# Optimising a nanobody against cytochrome b562

The target is cytochrome b562 from Gallibacterium, in a sequence that may be one domain of the protein, and the binder is a nanobody.

Target sequence: MNTKSLIKTALFSSLLAFSSISFADTVVQEMQSFKENIGPVLKAENAEMMQKHLGELKAAAQRSLELVPGSLVKKGKDSAEFKDYQQGMQHFIAVIDESSALAAKGELEQAKEKAKDLLSIRNEYHKKYK

Starting nanobody: QVQLQESGGGLVQAGGSLRLSCVASGRPISRYVNVWFRQAPGKERKFVAAIGKGGTDYAESVKGRFTISRDNAKNTVHLQMNSLKPEDTAVYYCHSVNLRTGDEYWGKGTQVTVSS

Predicted starting complex, target first:
């Protein structure tokens, strides 16, 4: 559905794209990594597989703490919006750590239930600061 | 490490023009989003214009009067300011952010004063 693909195709002349400029490539890549690893966490057959994907999610979230979403370039890193973005990533990491601790205790289904929060956090912050 | 140095500010009468330059040293500016902000005394810093790989963007208050551009060969960002108004009076800051790494840099600013 989307004007994004049409805009990319149509608008690399000097004119014009008042709102088509995208600053978001790097954070978008990390959000894709979140999407690619949350599913496997929820479907993991054992704690070792779950911990592998939780590790990938944590690494991506930690890198994201230092990144600037393209939507926030106009605000700067000293803005309240950027602090909220960082708080969201810190919350994501806290949920990962809680899920990992449950998996380490052999509580695989409880770890998966906690990890469902990762979808909600990722979707909220992707929509908000994408 | 990137360092940014602004120049081209000064005193100008309303209706006049100034061209600000921001010379970067260290890394190529083509890998950054380059932004101009401005800050009037006692007020918060505000966005003016940005240029990146996907194009340019402007604050509504400066559209049609200001043009951001960059010369990658000279590692320089420019802000052409036409039809200047007293409300454009501020310190103008050059800012660069690398969206791949999160690295950001600020210049020390250049004063623009527009007299009526």
């Amino acid at each position: 559905m989307n004007t994004k693909s049409l805009i990319k195709t149509a608008l690399f002349s000097s004119l014009l794209a008042f709102s088509s400029i995208s600053f978001a490539d790097t954070v978008v890549q990390e959000m894709q990594s979140f999407k690619e690893n949350i599913g496997p966490v929820l479907k993991a057959e054992n704690a070792e597989m779950m911990q592998k994907h939780l590790g990938e999610l944590k690494a991506a979230a930690q890198r994201s703490l230092e990144l600037v979403p393209g939507s926030l370039v106009k605000k700067g890193k000293d803005s309240a919006e950027f602090k909220d973005y960082q708080q969201g990533m810190q919350h994501f990491i806290a949920v990962i750590d809680e899920s990992s601790a449950l998996a380490a205790k052999g509580e695989l289904e409880q770890a998966k239930e906690k990890a469902k929060d990762l979808l909600s956090i990722r979707n909220e912050y992707h929509k908000k600061y994408k | 490490q990137v360092q940014l140095q602004e120049s081209g500010g000064g005193l100008v009468q309303a209706g006049g023009s100034l061209r600000l330059s921001c010379v970067a040293s260290g890394r190529p500016i083509s890998r950054y989003v380059n932004v101009w902000f401005r800050q009037a005394p006692g007020k918060e810093r505000k966005f003016v214009a940005a240029i990146g790989k996907g194009g340019t963007d402007y604050a509504e208050s400066v559209k049609g009067r200001f043009t951001i551009s960059r010369d990658n060969a000279k590692n320089t960002v420019h802000l052409q300011m036409n039809s200047l108004k007293p409300e454009d009076t501020a310190v103008y800051y050059c800012h660069s952010v690398n969206l791949r790494t999160g690295d950001e840099y600020w210049g020390k600013g250049t004063q623009v004063t527009v007299s009526s």

Residues are numbered sequentially along each chain. All structures and binding effects described here are computed, not measured, and could be wrong.

## 1. Arg100 to Phe and Gly102 to Ala

The starting design serves as the first working design, and both changes fall in its CDR3. The pair ranks lower, so the working design stays as it is. Before the change, the nanobody's Arg100 only grazes Thr26 and Leu67 of the target, while Gly102 makes a backbone hydrogen bond to the target's Lys77. With Phe100 and Ala102 the model finds no dependable placement for the nanobody. One possible reason is that even a small side chain at 102 disturbs the backbone contact, though the pair does not separate the two effects.

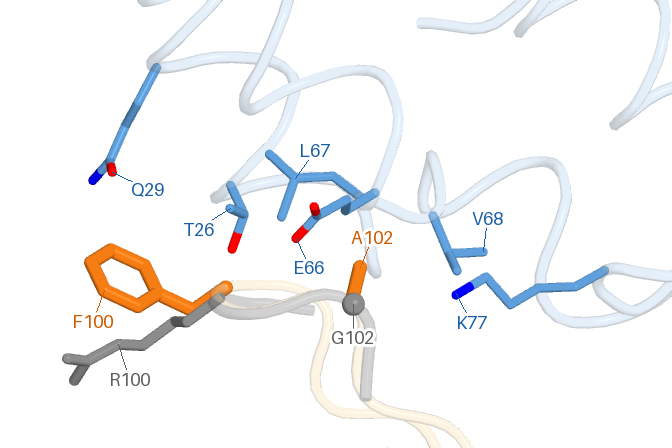
Arg100 to Phe and Gly102 to Ala, laid onto the earlier design's pose, with old side chains in gray, new ones in orange and target residues including Thr26, Leu67 and Lys77 in blue. In every panel, a dashed line is a polar contact in that particular model; a bond that most other predictions lack is treated as absent in the text.

## 2. Gly54 to Ser and Arg100 to Pro

Gly54 lies in CDR2 and Arg100 in CDR3. Making both changes gives a poorer predicted binder, and neither is kept. Gly54 has no lasting contact with the target, and Arg100 has only its light touch on Thr26 and Leu67, so little direct contact is at stake. Even so, the modelled complex loses its definition. Proline stiffens a backbone, which may not suit this loop, but the contacts alone do not explain the result.

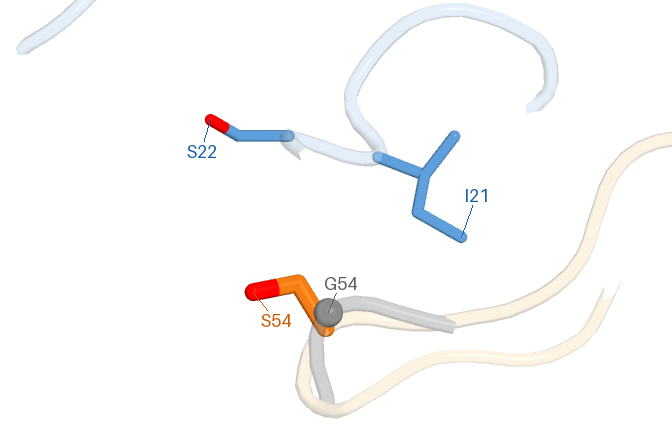
Gly54 to Ser, laid onto the earlier design's pose, near the target's Ile21 and Ser22.

## 3. Asp57 to Glu and Gly102 to Ser

The predicted effect of this pair, one change in CDR2 and one in CDR3, is negative, and the working design is unchanged. Asp57 starts with a salt bridge to the target's Lys74, and Gly102 with its backbone hydrogen bond to Lys77. Neither contact can be counted on in the variant, whose pose is uncertain. Glutamate keeps the negative charge but is longer, so charge alone may not be enough at 57; the serine at 102 could equally be responsible.

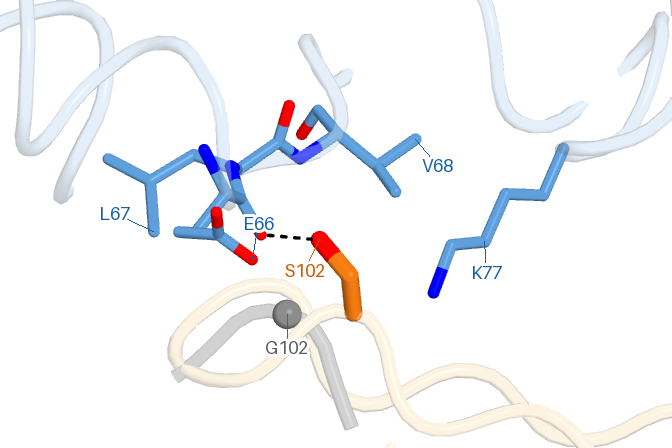
Gly102 to Ser, with Glu66, Leu67, Val68 and Lys77 of the target.

## 4. Asp57 to Arg and Leu99 to Ile

Together these changes are expected to hurt binding, and they are set aside. In the working design, Asp57 pairs with the target's Lys74, while Leu99 in CDR3 rests against Phe23 and Val68 and forms a backbone hydrogen bond to Thr26. The variant yields no trustworthy arrangement. Arginine places a positive charge where the partner is a positive lysine, a likely source of repulsion. What isoleucine contributes, for good or ill, cannot be told from this pair.

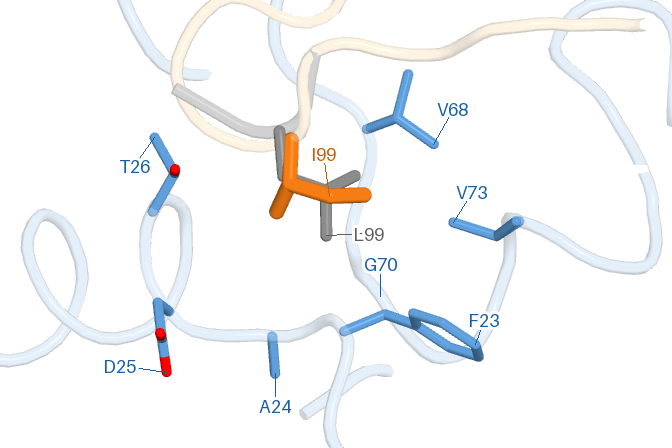
Leu99 to Ile, laid onto the earlier design's pose, among target residues including Phe23, Thr26, Val68 and Val73.

## 5. Gly55 to Asn and Leu99 to Pro

This combination ranks lower than the working design, which carries on unaltered. Gly55, in CDR2, has no stable contact to lose. Leu99 has more: its packing on the target's Phe23 and Val68, and its backbone hydrogen bond to Thr26. None of this is reliably modelled in the variant. Proline constrains the backbone at a residue that bonds through its backbone, which probably works against it, although Asn55 is not cleared of blame.

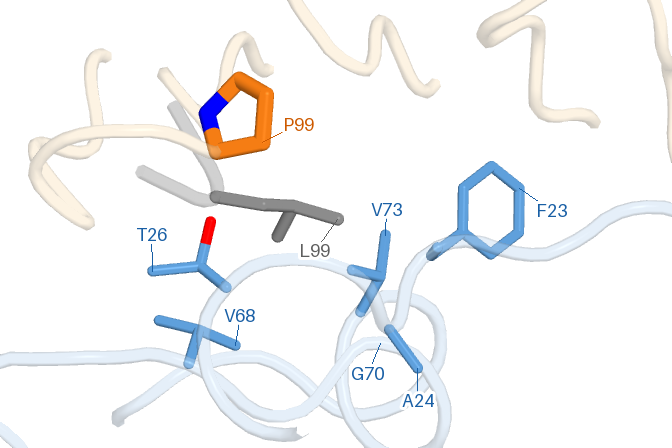
Leu99 to Pro, laid onto the earlier design's pose, among target residues including Phe23, Thr26 and Val68.

## 6. Val97 to Tyr and Arg100 to Trp

Two CDR3 residues become large aromatics here, and the result is predicted to impair binding. The working design therefore keeps Val97 and Arg100. Val97 sits against the target's Val68 and Val73, a small greasy patch, whereas Arg100 merely brushes Thr26 and Leu67. With both aromatics in place, the modelled interface becomes unreliable. The added bulk may be hard to fit, but which residue matters more is left open.

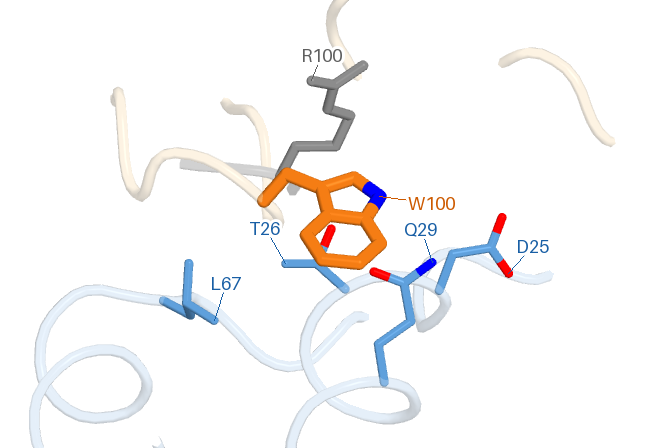
Arg100 to Trp, laid onto the earlier design's pose, near the target's Asp25, Thr26, Gln29 and Leu67.

## 7. Leu99 to Phe and Gly102 to Asp

Swapping these two CDR3 residues makes a poorer predicted binder, and the working design stands. Leu99 gives up its packing on the target's Phe23 and Val68 and its backbone bond to Thr26, and Gly102 its backbone bond to Lys77, without any well-defined contacts to replace them. An aspartate might be expected to attract the positive Lys77, yet the pair still falls short. Charge at 102 may thus be worth less than the bare glycine, if Phe99 is not the culprit.

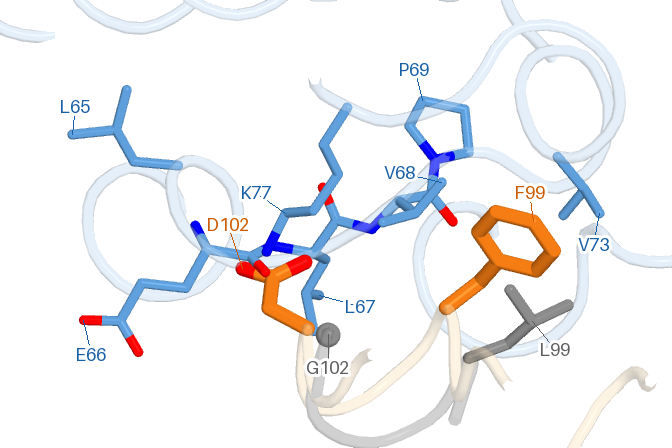
Leu99 to Phe and Gly102 to Asp, laid onto the earlier design's pose, among target residues including Val68, Val73 and Lys77.

## 8. Gly52 to Val and Leu99 to Gln

With one change in CDR2 and one in CDR3, this variant ranks below the working design and is not carried forward. Gly52 scarcely meets the target's Phe23. Leu99 is the better-connected residue, holding Phe23 and Val68 with its side chain and Thr26 through its backbone. The model cannot place the variant securely. Glutamine is polar and so a poor match for Phe23 and Val68, which is a plausible reason, though Val52 may also contribute.

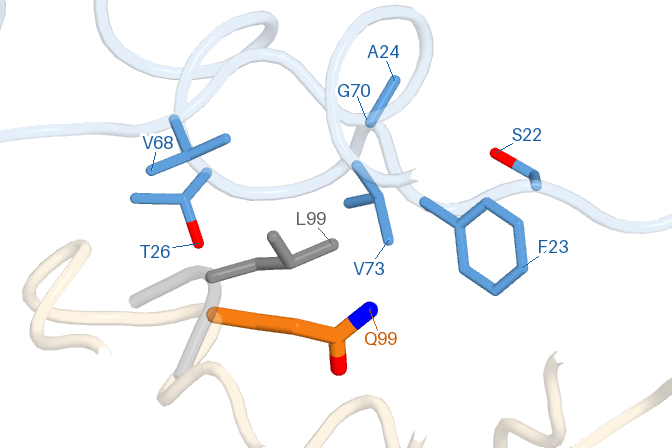
Leu99 to Gln, laid onto the earlier design's pose, among target residues including Phe23, Thr26 and Val68.

## 9. Ala50 to Leu and Gly55 to Glu

Both of these CDR2 changes are carried forward: the pair is predicted to improve binding and becomes the new working design. Ala50 makes only slight contact with the target's Phe23, whereas Leu50 lies against Lys74. Glu55 gains no more than a light touch on Ser19, where Gly55 has no steady partner. Leucine's larger side chain can cover the carbon chain of a lysine, so Leu50 is the likelier contributor, but the two changes arrive together.

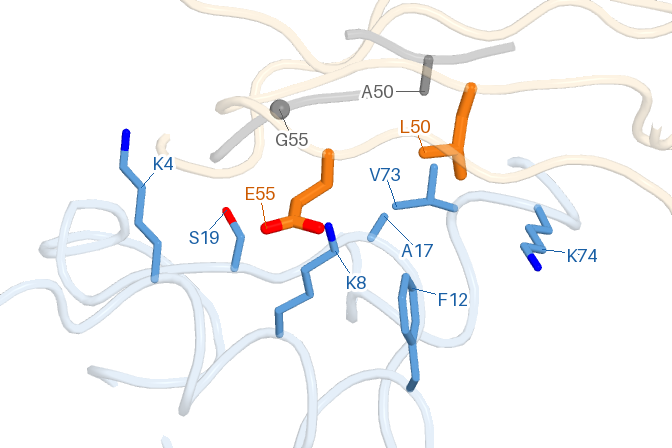
Ala50 to Leu and Gly55 to Glu, among target residues including Ser19, Val73 and Lys74.

## 10. Val35 to Ser and Thr101 to Trp

Val35 belongs to CDR1 and Thr101 to CDR3. Changing both is expected to hurt badly: the variant ranks far lower, and the working design keeps its valine and threonine. The contacts at stake are slight, Val35 against the target's Val73 and Thr101 against Glu66 and Leu67, yet the modelled pose falls apart. Serine is smaller and more polar than valine, and tryptophan much bulkier than threonine. Either could be disruptive, and the lost contacts are too small to account for so large a drop.

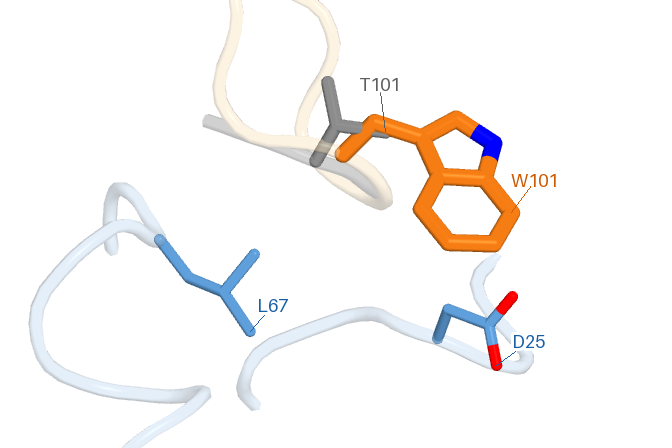
Thr101 to Trp, laid onto the earlier design's pose, near the target's Asp25 and Leu67.

## 11. Lys53 to Tyr and Gly102 to Phe

The predicted effect is strongly negative, and the working design does not change. Lys53, in CDR2, has only a glancing contact with the target's Ser22. Gly102, in CDR3, holds Lys77 through its backbone, and the variant offers no convincing replacement for that bond. Phenylalanine brings a large side chain to a position that has none, so crowding is a reasonable suspicion, with Tyr53 as a possible accomplice.

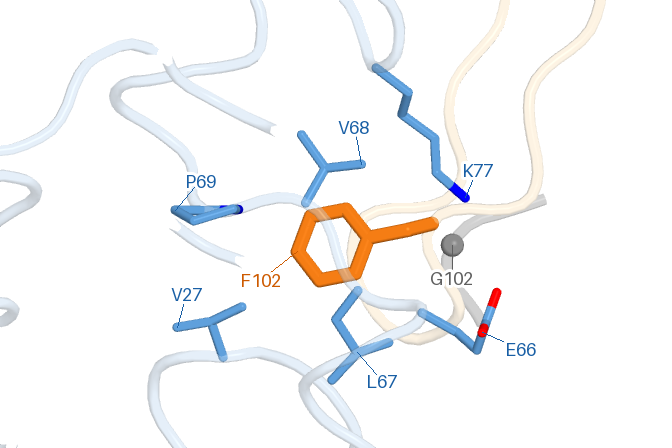
Gly102 to Phe, laid onto the earlier design's pose, among target residues including Leu67, Val68 and Lys77.

## 12. Leu99 to Asn and Glu104 to Trp

These two CDR3 changes make a far poorer predicted binder, and both are dropped. In the current working design, Leu99 packs against the target's Phe23, Val68 and Val73, and Glu104 lies along Lys77. Neither set of contacts survives with any certainty. The pair puts a polar group among greasy target residues and removes a negative charge beside a positive lysine. Either mismatch could be costly, and the round does not say which dominates.

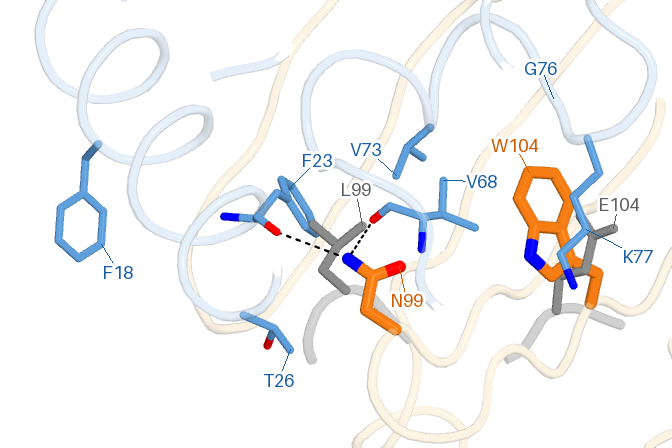
Leu99 to Asn and Glu104 to Trp, among target residues including Phe23, Val68, Val73 and Lys77.

## 13. Glu55 to Gly and Val97 to Leu

The first change restores the original glycine in CDR2; the second enlarges a CDR3 side chain. This version ranks higher and becomes the working design. Losing Glu55 costs only its faint touch on the target's Ser19. Val97 packs on Val68, and Leu97 reaches both Val68 and Val73. The extra greasy contact probably helps, though the return to glycine could also play a part.

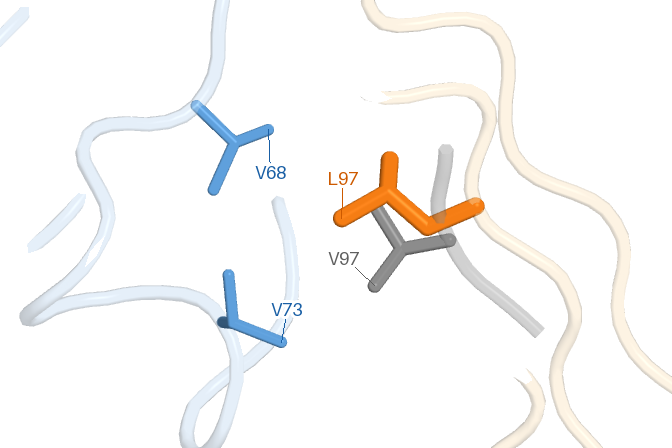
Val97 to Leu, with Val68 and Val73 of the target.

## 14. Val35 to Leu and Leu99 to Met

Binding is predicted to improve with this pair, so Leu35 in CDR1 and Met99 in CDR3 both enter the working design. Val35 has no lasting contact at this stage, and Leu35 gains a light one with the target's Val73. The larger shift is at 99, where leucine packs only on Thr26 and methionine packs on Phe23, Thr26 and Val73. Methionine's long, flexible, greasy side chain may suit this patch, but Leu35 shares any credit.

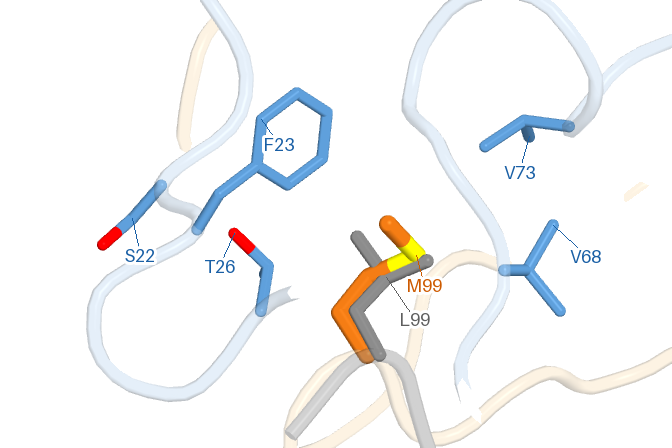
Leu99 to Met, among target residues including Phe23, Thr26, Val68 and Val73.

## 15. Leu50 to Val and Asp57 to Thr

Altering these two CDR2 residues sends the variant far down the ranking, and the working design retains both. Leu50 packs on the target's Ile21 and Lys74, and Asp57 forms its salt bridge with the same Lys74. In the variant neither contact is dependably modelled. Valine is shorter than leucine and threonine carries no charge, so both changes plausibly weaken the hold on Lys74; their separate shares remain unknown.

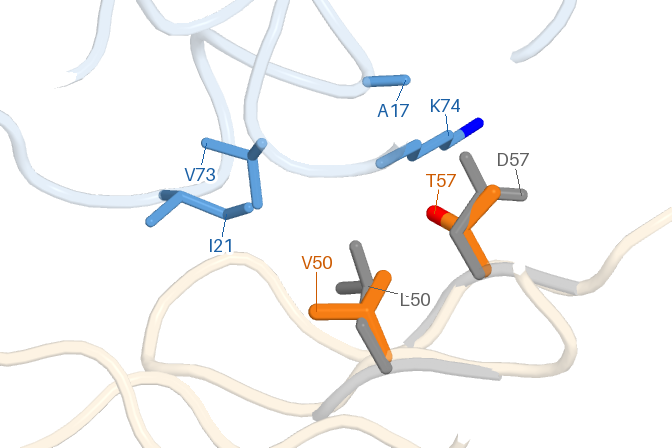
Leu50 to Val and Asp57 to Thr, laid onto the earlier design's pose, with Ala17, Ile21, Val73 and Lys74 of the target.

## 16. Asn98 to Ser and Glu104 to Asp

This CDR3 pair is a better predicted binder and is taken into the working design. Residue 98 has no steady target contact as either asparagine or serine. At 104, aspartate keeps both the negative charge and the packing on the target's Lys77. Elsewhere, Met99 gives up its packing on Thr26. The listed contacts therefore show no gain, and the reason for the improvement stays unclear.

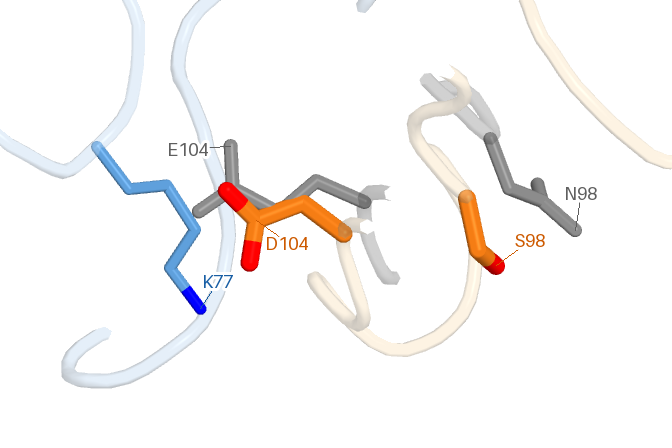
Asn98 to Ser and Glu104 to Asp, with Lys77 of the target.

## The final design

The design from round 16 is the best overall and ranks far above the start, with a confidently predicted interface. It differs by Val35 to Leu, Ala50 to Leu, Val97 to Leu, Asn98 to Ser, Leu99 to Met and Glu104 to Asp.

Final nanobody: QVQLQESGGGLVQAGGSLRLSCVASGRPISRYVNLWFRQAPGKERKFVALIGKGGTDYAESVKGRFTISRDNAKNTVHLQMNSLKPEDTAVYYCHSLSMRTGDDYWGKGTQVTVSS

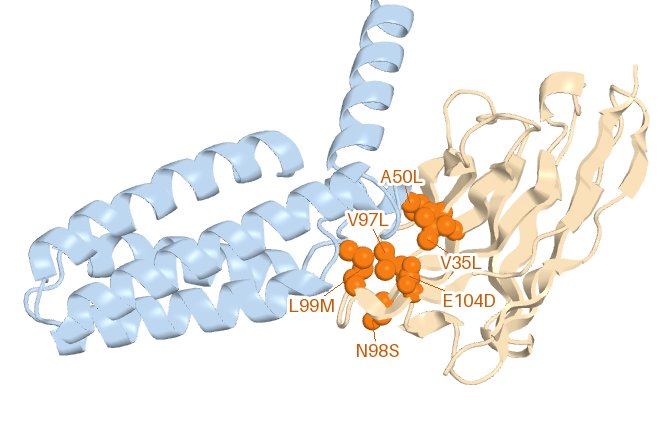
The whole final complex, with the target in pale blue, the nanobody in pale orange and the side chains that differ from the start as orange spheres.

## What this target wants from a binder

The predictions favor a binder that joins a greasy centre to a charged rim. At the centre, the target's Phe23, Val68 and Val73 meet nanobody residues 97 and 99. Leucine at 97 and methionine at 99 are the favored choices, each seen only alongside another change. Greasiness alone does not seem sufficient: isoleucine and phenylalanine at 99 and tyrosine at 97 all sit in lower-ranked pairs, as do proline, glutamine and asparagine at 99. Val33, never varied, also packs on Phe23.

Around the target's Lys74, the predictions favor leucine at 50 and aspartate at 57. Glutamate, arginine and threonine at 57 all appear in poorer variants, so both the charge and the length of aspartate may matter. Phe37 and Phe47 also pack on Lys74, and Arg45 forms a salt bridge with Asp78; these three are untested but worth preserving.

Near the target's Lys77, glycine at 102 looks hard to replace, since alanine, serine, aspartate and phenylalanine all accompany losses. A short acidic residue at 104 is favored, while tryptophan there coincides with a large drop. Bulky aromatics at 100 and 101 are also best avoided on present evidence. Because every round changes two residues, these preferences are well-founded guesses to be tested one position at a time.